Student: The target is a bacterial extradiol ring-cleavage dioxygenase LigAB LigA subunit domain-containing protein.

Target sequence: MSQYQLSRLLRDIARDAETARRCHTELPAVLENYNLDEAEKDAVKNWSIPALYDMGINPLLLLTSSMAMGTDIRAYSAALKEKRSS

Starting minibinder: QSLLAILKGLPIQAILVLFIVVAGVDVAEFEKMSDKEKRKVGRENFDEFKRHFREFIREEIEDAKERGESGEEIEEYEEEAENFLDEMEKLLKQ

Modelled complex:
Amino acid sequence: MSQYQLSRLLRDIARDAETARRCHTELPAVLENYNLDEAEKDAVKNWSIPALYDMGINPLLLLTSSMAMGTDIRAYSAALKEKRSS
Amino acid sequence: QSLLAILKGLPIQAILVLFIVVAGVDVAEFEKMSDKEKRKVGRENFDEFKRHFREFIREEIEDAKERGESGEEIEEYEEEAENFLDEMEKLLKQ
């Protein structure tokens, strides 16, 4: 799987509030601009921090894009803590 | 948004990645730590954090090249990124 397209999406989310907004309101249309497989699409749809991390997303990019999506830092921390104890 | 503006927004995210991701310290634990404890844990985990940070910068630079930013702008960004790491290391060694 190519992580480049997933990273490109997350970078666009982090840099562009309109892209982040559209991910909440019209995600399928946003995803048409990226060549993602089904697992990557599901991880973005659910904003699954553990899945995105496991796919190789850089942790700084993951945190920055998560904050742009409105993720609570405590939820981010809890998601990664649960994964480490698995 | 400029590469420099992104770097200026990273200090809090960088600290959180160092402690939550690299050191395995959650937010509640981080909030209870003294400044001395934070610096100790930070120093112990800084080399691994630097690898993540430099990979992040490399990816940002690759994206900037694809968007046509000049070699001079990229060199300035690289210098600022390394200066950021140097300043972070100094704070951890106080």
């Amino acid at each position: 799987m190519s992580q480049y397209q997933l990273s490109r999406l997350l970078r666009d989310i982090a840099r562009d509030a309109e892209t982040a907004r559209r991910c909440h309101t019209e995600l399928p249309a946003v995803l048409e601009n990226y060549n993602l497989d089904e697992a990557e699409k599901d991880a973005v749809k659910n904003w699954s921090i553990p899945a995105l991390y496991d796919m190789g997303i850089n942790p700084l990019l993951l945190l920055t894009s998560s904050m742009a999506m409105g993720t609570d830092i405590r939820a981010y921390s809890a998601a990664l803590k649960e994964k480490r104890s698995s | 948004q400029s590469l420099l503006a992104i770097l200026k927004g990273l200090p809090i995210q960088a600290i959180l990645v160092l402690f939550i991701v690299v050191a395995g310290v959650d937010v509640a634990e981080f909030e209870k730590m003294s400044d001395k404890e934070k610096r100790k844990v930070g120093r112990e985990n800084f080399d691994e954090f630097k690898r993540h940070f430099r990979e992040f910068i490399r990816e940002e630079i690759e994206d900037a090249k694809e968007r046509g930013e000049s070699g001079e702008e990229i060199e300035e960004y690289e210098e600022e990124a390394e200066n950021f790491l140097d300043e972070m290391e100094k704070l951890l060694k106080q």

Tutor: All structures and binding effects here are computed estimates that only experiments could confirm.

Student: What does V17F do? The binder's Val17, in helix 2, rests against target Pro59, Leu60 and Leu63.

Tutor: It is predicted to diminish binding. The binder shifts, and Phe17 meets target Ile73 instead. The ring probably cannot fit where valine sits.

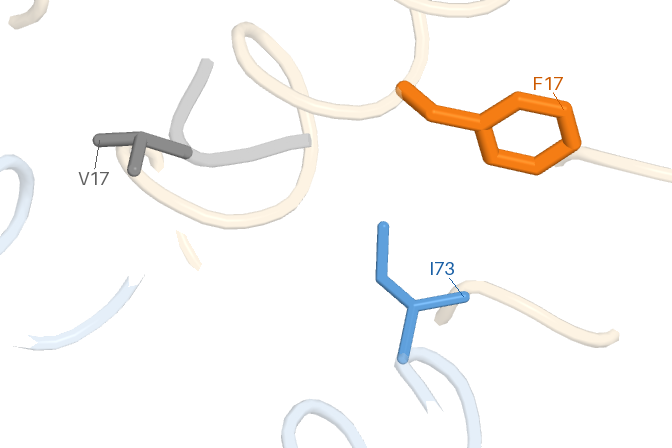
V17F near target Ile73, with the old side chain gray, the new one orange and target residues blue. Throughout, dashed lines are the polar contacts of just the one model drawn; the text follows the consensus of the predictions, so the two can differ.

Student: And V17I/E59R/E60I? Besides Val17, this changes two helix 4 residues: Glu59, which grazes target Arg11 and Asn58, and Glu60, which leans on Arg11.

Tutor: This variant is computed to be strongly unfavorable. Ile17 keeps only target Leu63, Ile60 makes little contact, and Arg59 puts a positive charge beside target Arg11. Repulsion and poorer packing may both contribute.

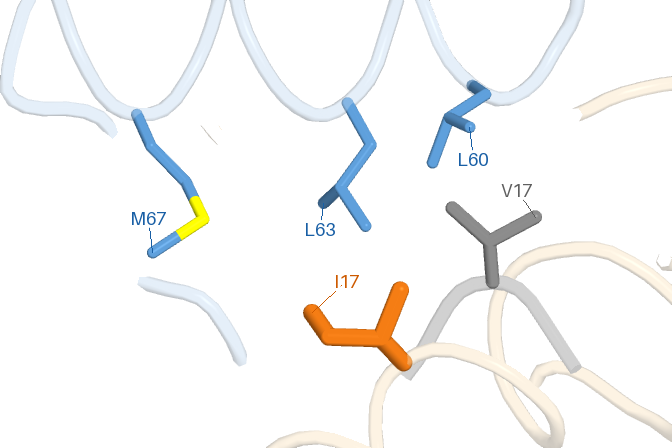
V17I with target Leu60, Leu63 and Met67.

Student: In helix 3, Glu31 forms a salt bridge with target Arg74. What about E31Q?

Tutor: It is predicted to destabilize the complex. Gln31 finds no lasting partner, suggesting that the charge holds this contact together.

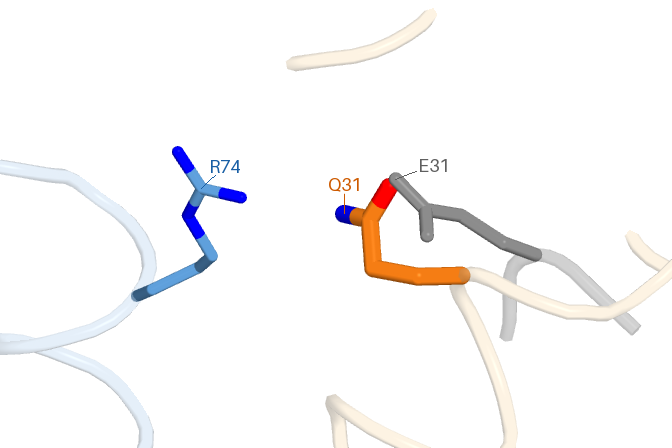
E31Q beside target Arg74.

Student: How does E55Q/E60M/D63L fare? Glu55 brushes target Asn58, Glu60 lies against target Arg11, and Asp63 forms salt bridges with target Arg11 and Arg15.

Tutor: Binding is predicted to diminish sharply. Gln55 still brushes Asn58, and Met60 and Leu63 touch Arg11, but the salt bridges vanish. That loss is a plausible cause, though the mutations are not separated.

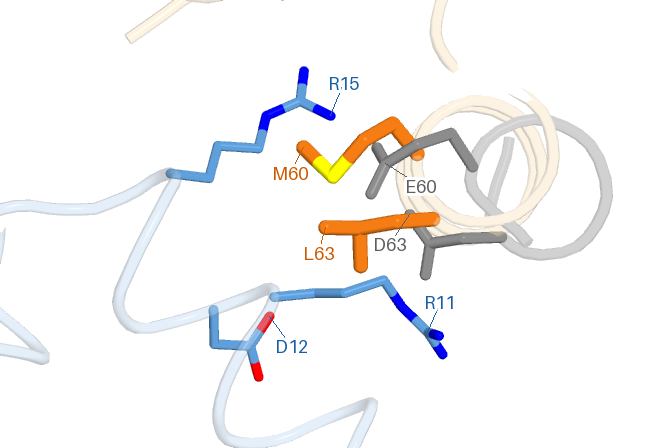
D63L and E60M with target Arg11, Asp12 and Arg15.

Student: What if E31R replaces the glutamate paired with target Arg74?

Tutor: The computed effect is unfavorable. Arg31 sits near Arg74 and the binder moves. As with glutamine, the salt bridge is gone, and here like charges probably repel too.

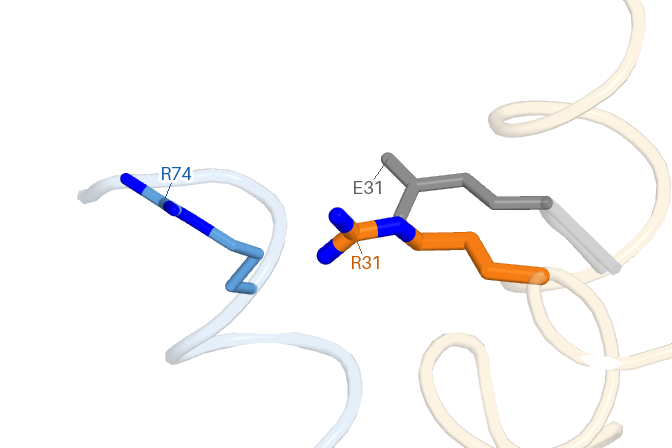
E31R beside target Arg74.

Student: Glu55 hardly reaches target Asn58. What happens with E55H?

Tutor: It is predicted to diminish binding. His55 gains a hydrogen bond to Asn58, but binder Gln13 and Leu16 lose contact with target Leu63. The local gain may not repay changes elsewhere.

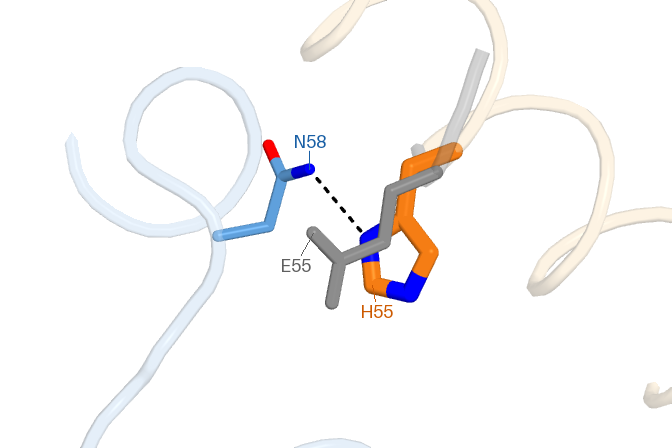
E55H beside target Asn58.

Student: And E60H, where the glutamate lies against target Arg11?

Tutor: Predicted binding is essentially unchanged, so the starting design stays. His60 also lies against Arg11, suggesting that this contact does not require an acid.

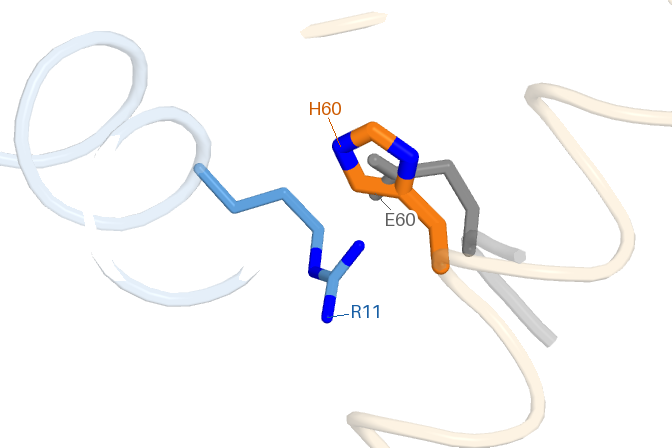
E60H beside target Arg11.

Student: What about I20L/H52F/F53I? Ile20 touches target Ser77, His52 contacts target Pro59 and has a backbone hydrogen bond with Asn58, and Phe53 covers target Leu60.

Tutor: Together they are predicted to destabilize the complex greatly. Leu20 adds target Ile73 and Tyr76, while Phe52 and Ile53 keep the old partners. These contacts do not explain the drop.

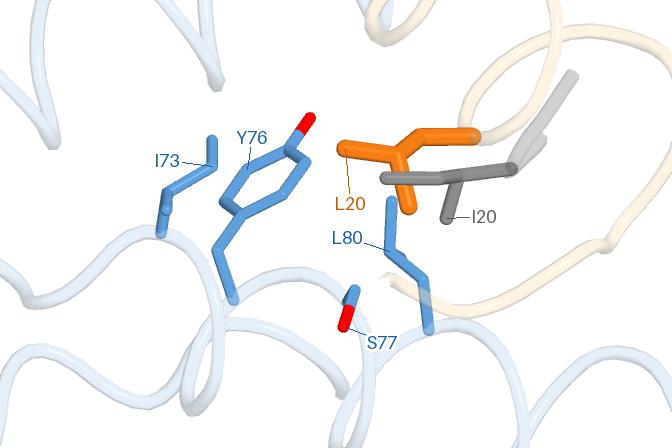
I20L with target Ile73, Tyr76, Ser77 and Leu80.

Student: How about L3V/F19I/F56Y? Leu3 and Phe19 have no stable target contact, while Phe56 sits against target Asn58, Leu60 and Leu61.

Tutor: This variant is predicted to boost binding and becomes the best design so far. Val3 reaches target Ala14 and Thr64, and Tyr56 keeps Leu60 and Leu61. The binder shifts, bringing its Val21 onto target Leu63 and Ile73, and its Val22 onto Leu60. Better hydrophobic packing may be responsible, but no single mutation can take the credit.

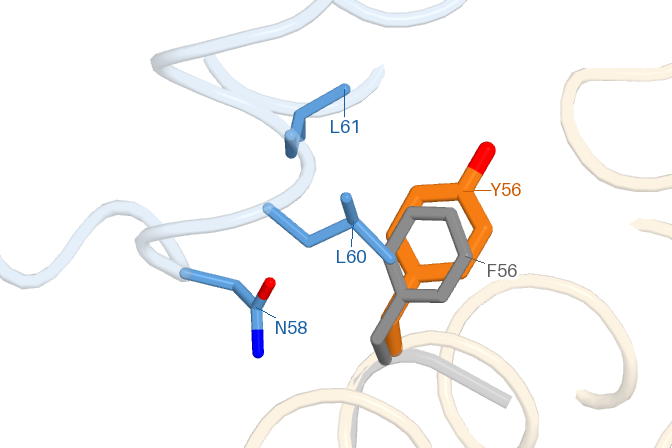
F56Y with target Asn58, Leu60 and Leu61.

Student: On that background, what does V17T/V27D/E60Q do? Val17 now grazes target Ile73, Val27 meets target Ser77 through packing and a backbone hydrogen bond, and Glu60 has salt bridges to target Arg11 and Arg15.

Tutor: It is computed to be highly unfavorable. Thr17 remains marginal, Asp27 hydrogen-bonds to Ser77 without packing against it, and Gln60 loses the salt bridges. Either loss could matter.

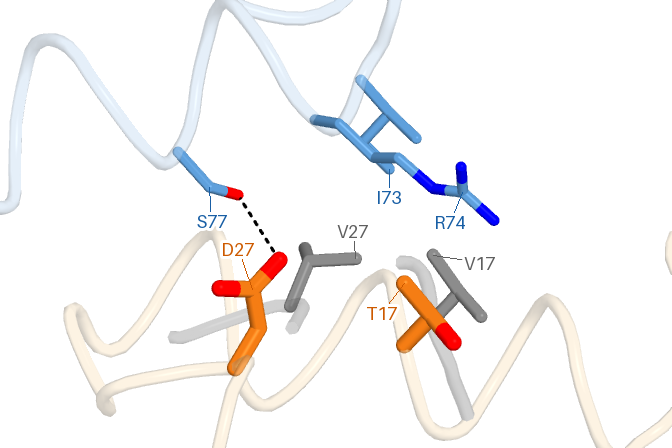
V27D and V17T with target Ile73, Arg74 and Ser77.

Student: Leu18, in helix 2, only skims target Leu60 and Leu63. What about L18R?

Tutor: It is predicted to stabilize the complex, and it joins the best design so far. Arg18 lies against target Leu63 and Met67, while binder Val17 settles onto target Ile73. Arginine's long hydrocarbon stem probably supplies packing while its charged tip can stay in water.

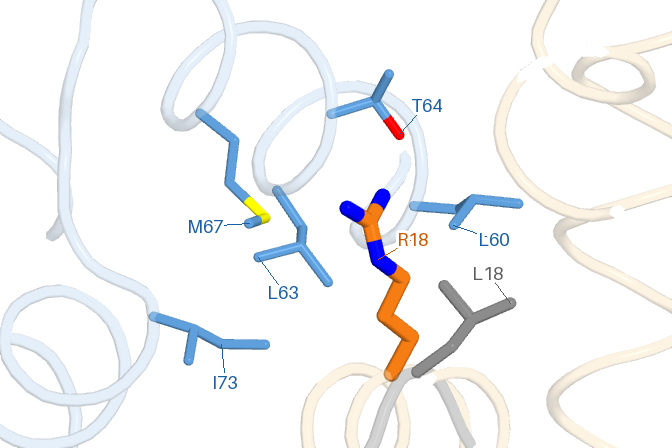
L18R with target Leu60, Leu63, Thr64, Met67 and Ile73.

Student: And H52M? His52 still touches target Pro59 and has its backbone hydrogen bond with target Asn58.

Tutor: Predicted binding diminishes steeply. Met52 keeps both contacts, but binder Glu55 loses a hydrogen bond to Asn58, and Tyr56 leaves target Leu60. Histidine may help seat this stretch of helix 4.

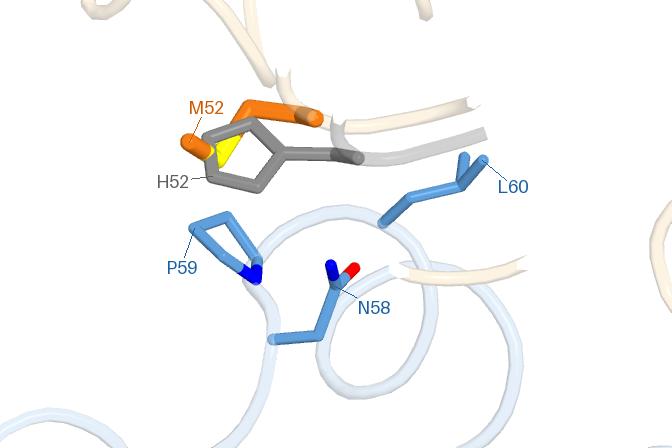
H52M with target Asn58, Pro59 and Leu60.

Student: What does D63Q do, given Asp63's salt bridges to target Arg11 and Arg15?

Tutor: It is computed to be roughly neutral and is not kept. Gln63 hydrogen-bonds to target Arg11 and Asp12, which may compensate in a way the earlier leucine could not.

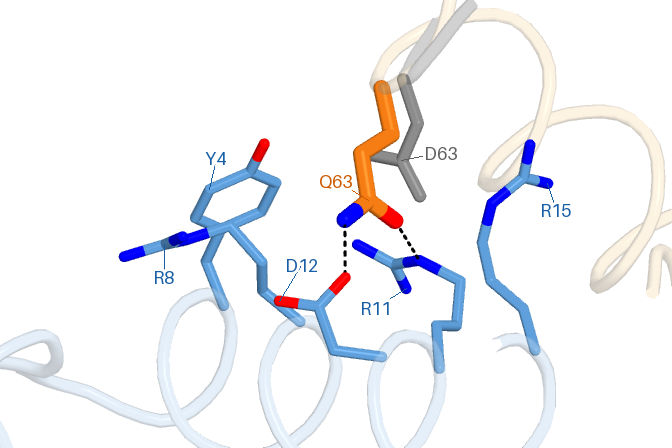
D63Q with target Tyr4, Arg8, Arg11, Asp12 and Arg15.

Student: What about V22E/F49K/F53I? All three original residues touch target Leu60, and Val22 also meets target Pro59.

Tutor: The complex is predicted to be greatly destabilized. Ile53 keeps Leu60, but Lys49 merely grazes target Leu63, and Glu22 trades its packing for a backbone hydrogen bond with target Arg84. Charges at these positions probably suit the hydrophobic patch poorly.

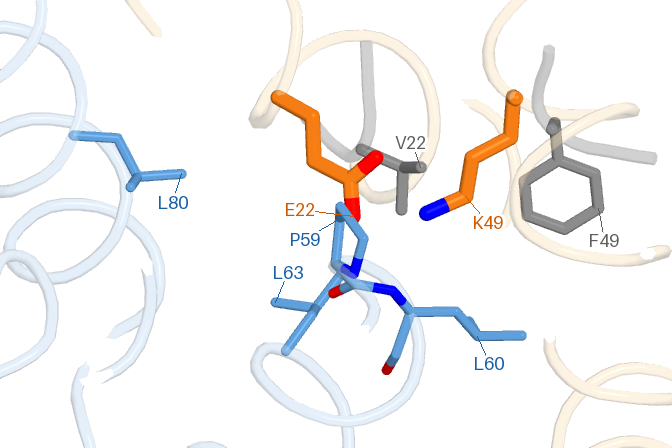
V22E and F49K with target Pro59, Leu60, Leu63 and Leu80.

Student: How does G9S/V21A/V27L fare? Gly9 has no steady partner, Val21 contacts target Leu63, Ile73 and Tyr76, and Val27 meets target Ser77.

Tutor: Predicted binding stays about level, so the variant is set aside. Ser9 remains unengaged, Ala21 loses Leu63, and Leu27 adds target Ile73 and Arg74. The changes may cancel, or each may be small.

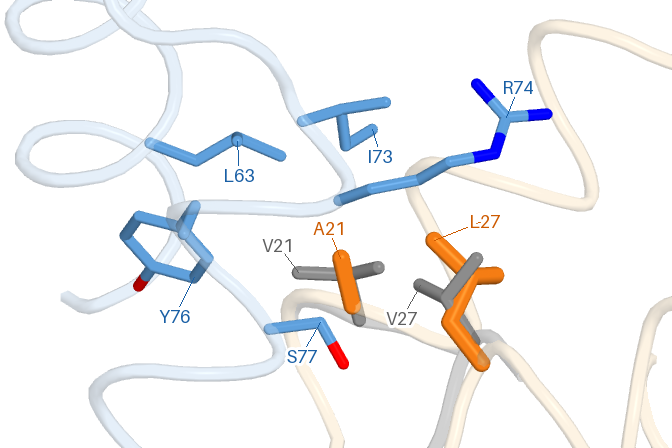
V21A and V27L with target Leu63, Ile73, Arg74, Tyr76 and Ser77.

Student: And V21W, at that same valine against target Leu63, Ile73 and Tyr76?

Tutor: That is computed to be unfavorable. Trp21 reaches further, to target Ile49, Leu62 and Leu80, and hydrogen-bonds to Ile73's backbone. However, binder Val17 loses Ile73, and binder Asp26 loses its salt bridge to target Lys81. The bulky ring may displace its neighbors.

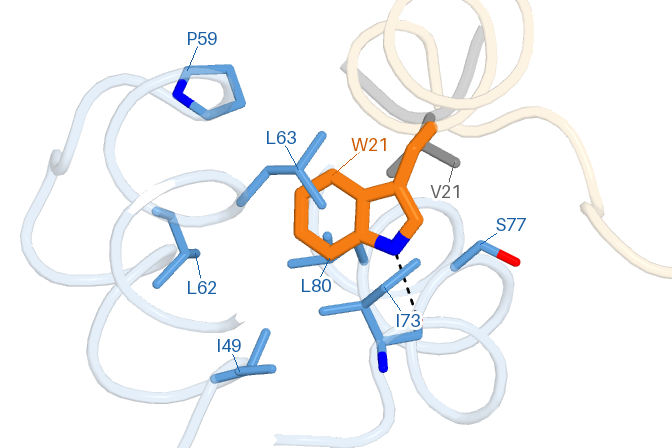
V21W with target Ile49, Leu62, Leu63, Ile73, Ser77 and Leu80.

Student: What about V27L alone, where valine meets target Ser77?

Tutor: No real change in binding is predicted, and valine stays. Leu27 keeps the backbone hydrogen bond and adds target Ile73 and Arg74, but that extra packing apparently brings little.

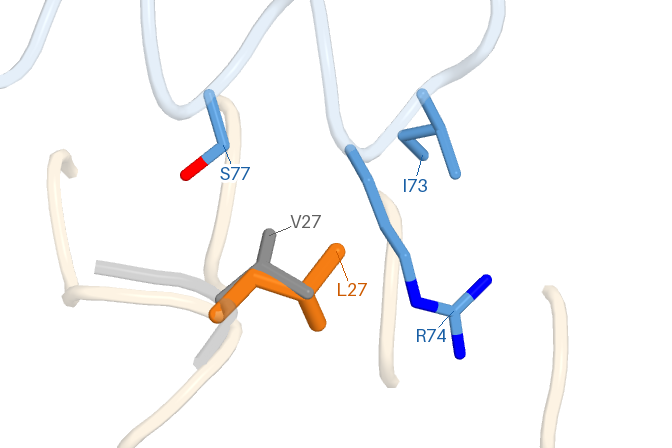
V27L with target Ile73, Arg74 and Ser77.

Student: Which design is best overall?

Tutor: The one carrying L3V/L18R/F19I/F56Y. It is predicted to bind far better than the start, with a confidently modelled interface.

Its sequence: QSVLAILKGLPIQAILVRIIVVAGVDVAEFEKMSDKEKRKVGRENFDEFKRHFREYIREEIEDAKERGESGEEIEEYEEEAENFLDEMEKLLKQ

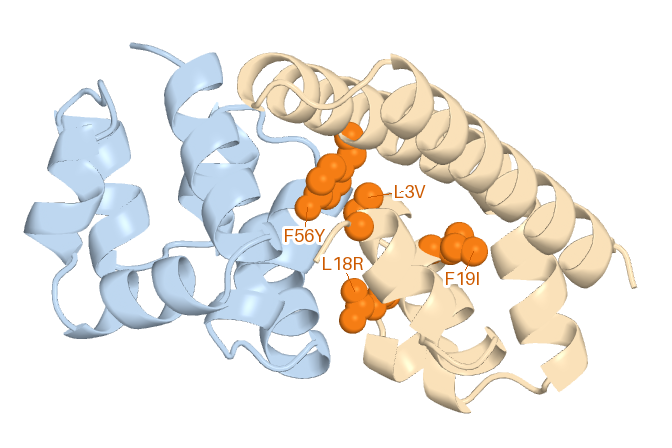
The whole final complex, with the target pale blue, the binder pale orange and side chains that differ from the start as orange spheres.

Student: So what does this target want from a binder?

Tutor: The predictions favor a hydrophobic center. Binder Val3, Val22, Phe49, Phe53 and Tyr56 gather around target Leu60, small side chains at 17 and 21 meet target Ile73, and the long Arg18 reaches target Leu63 and Met67. Histidine is preferred at 52, beside target Asn58 and Pro59.

Around that center, they favor acids facing the target's basic residues: binder Asp26 with Lys81, Glu31 with Arg74, and Glu59 with Arg11. Position 63 accepts aspartate or glutamine, and 27 accepts valine or leucine.

They argue against large rings at 17 or 21, removing the acid at 31, methionine at 52 and histidine at 55. Charges at 22 and 49 and arginine at 59 also look risky, though that evidence comes only from combined mutations.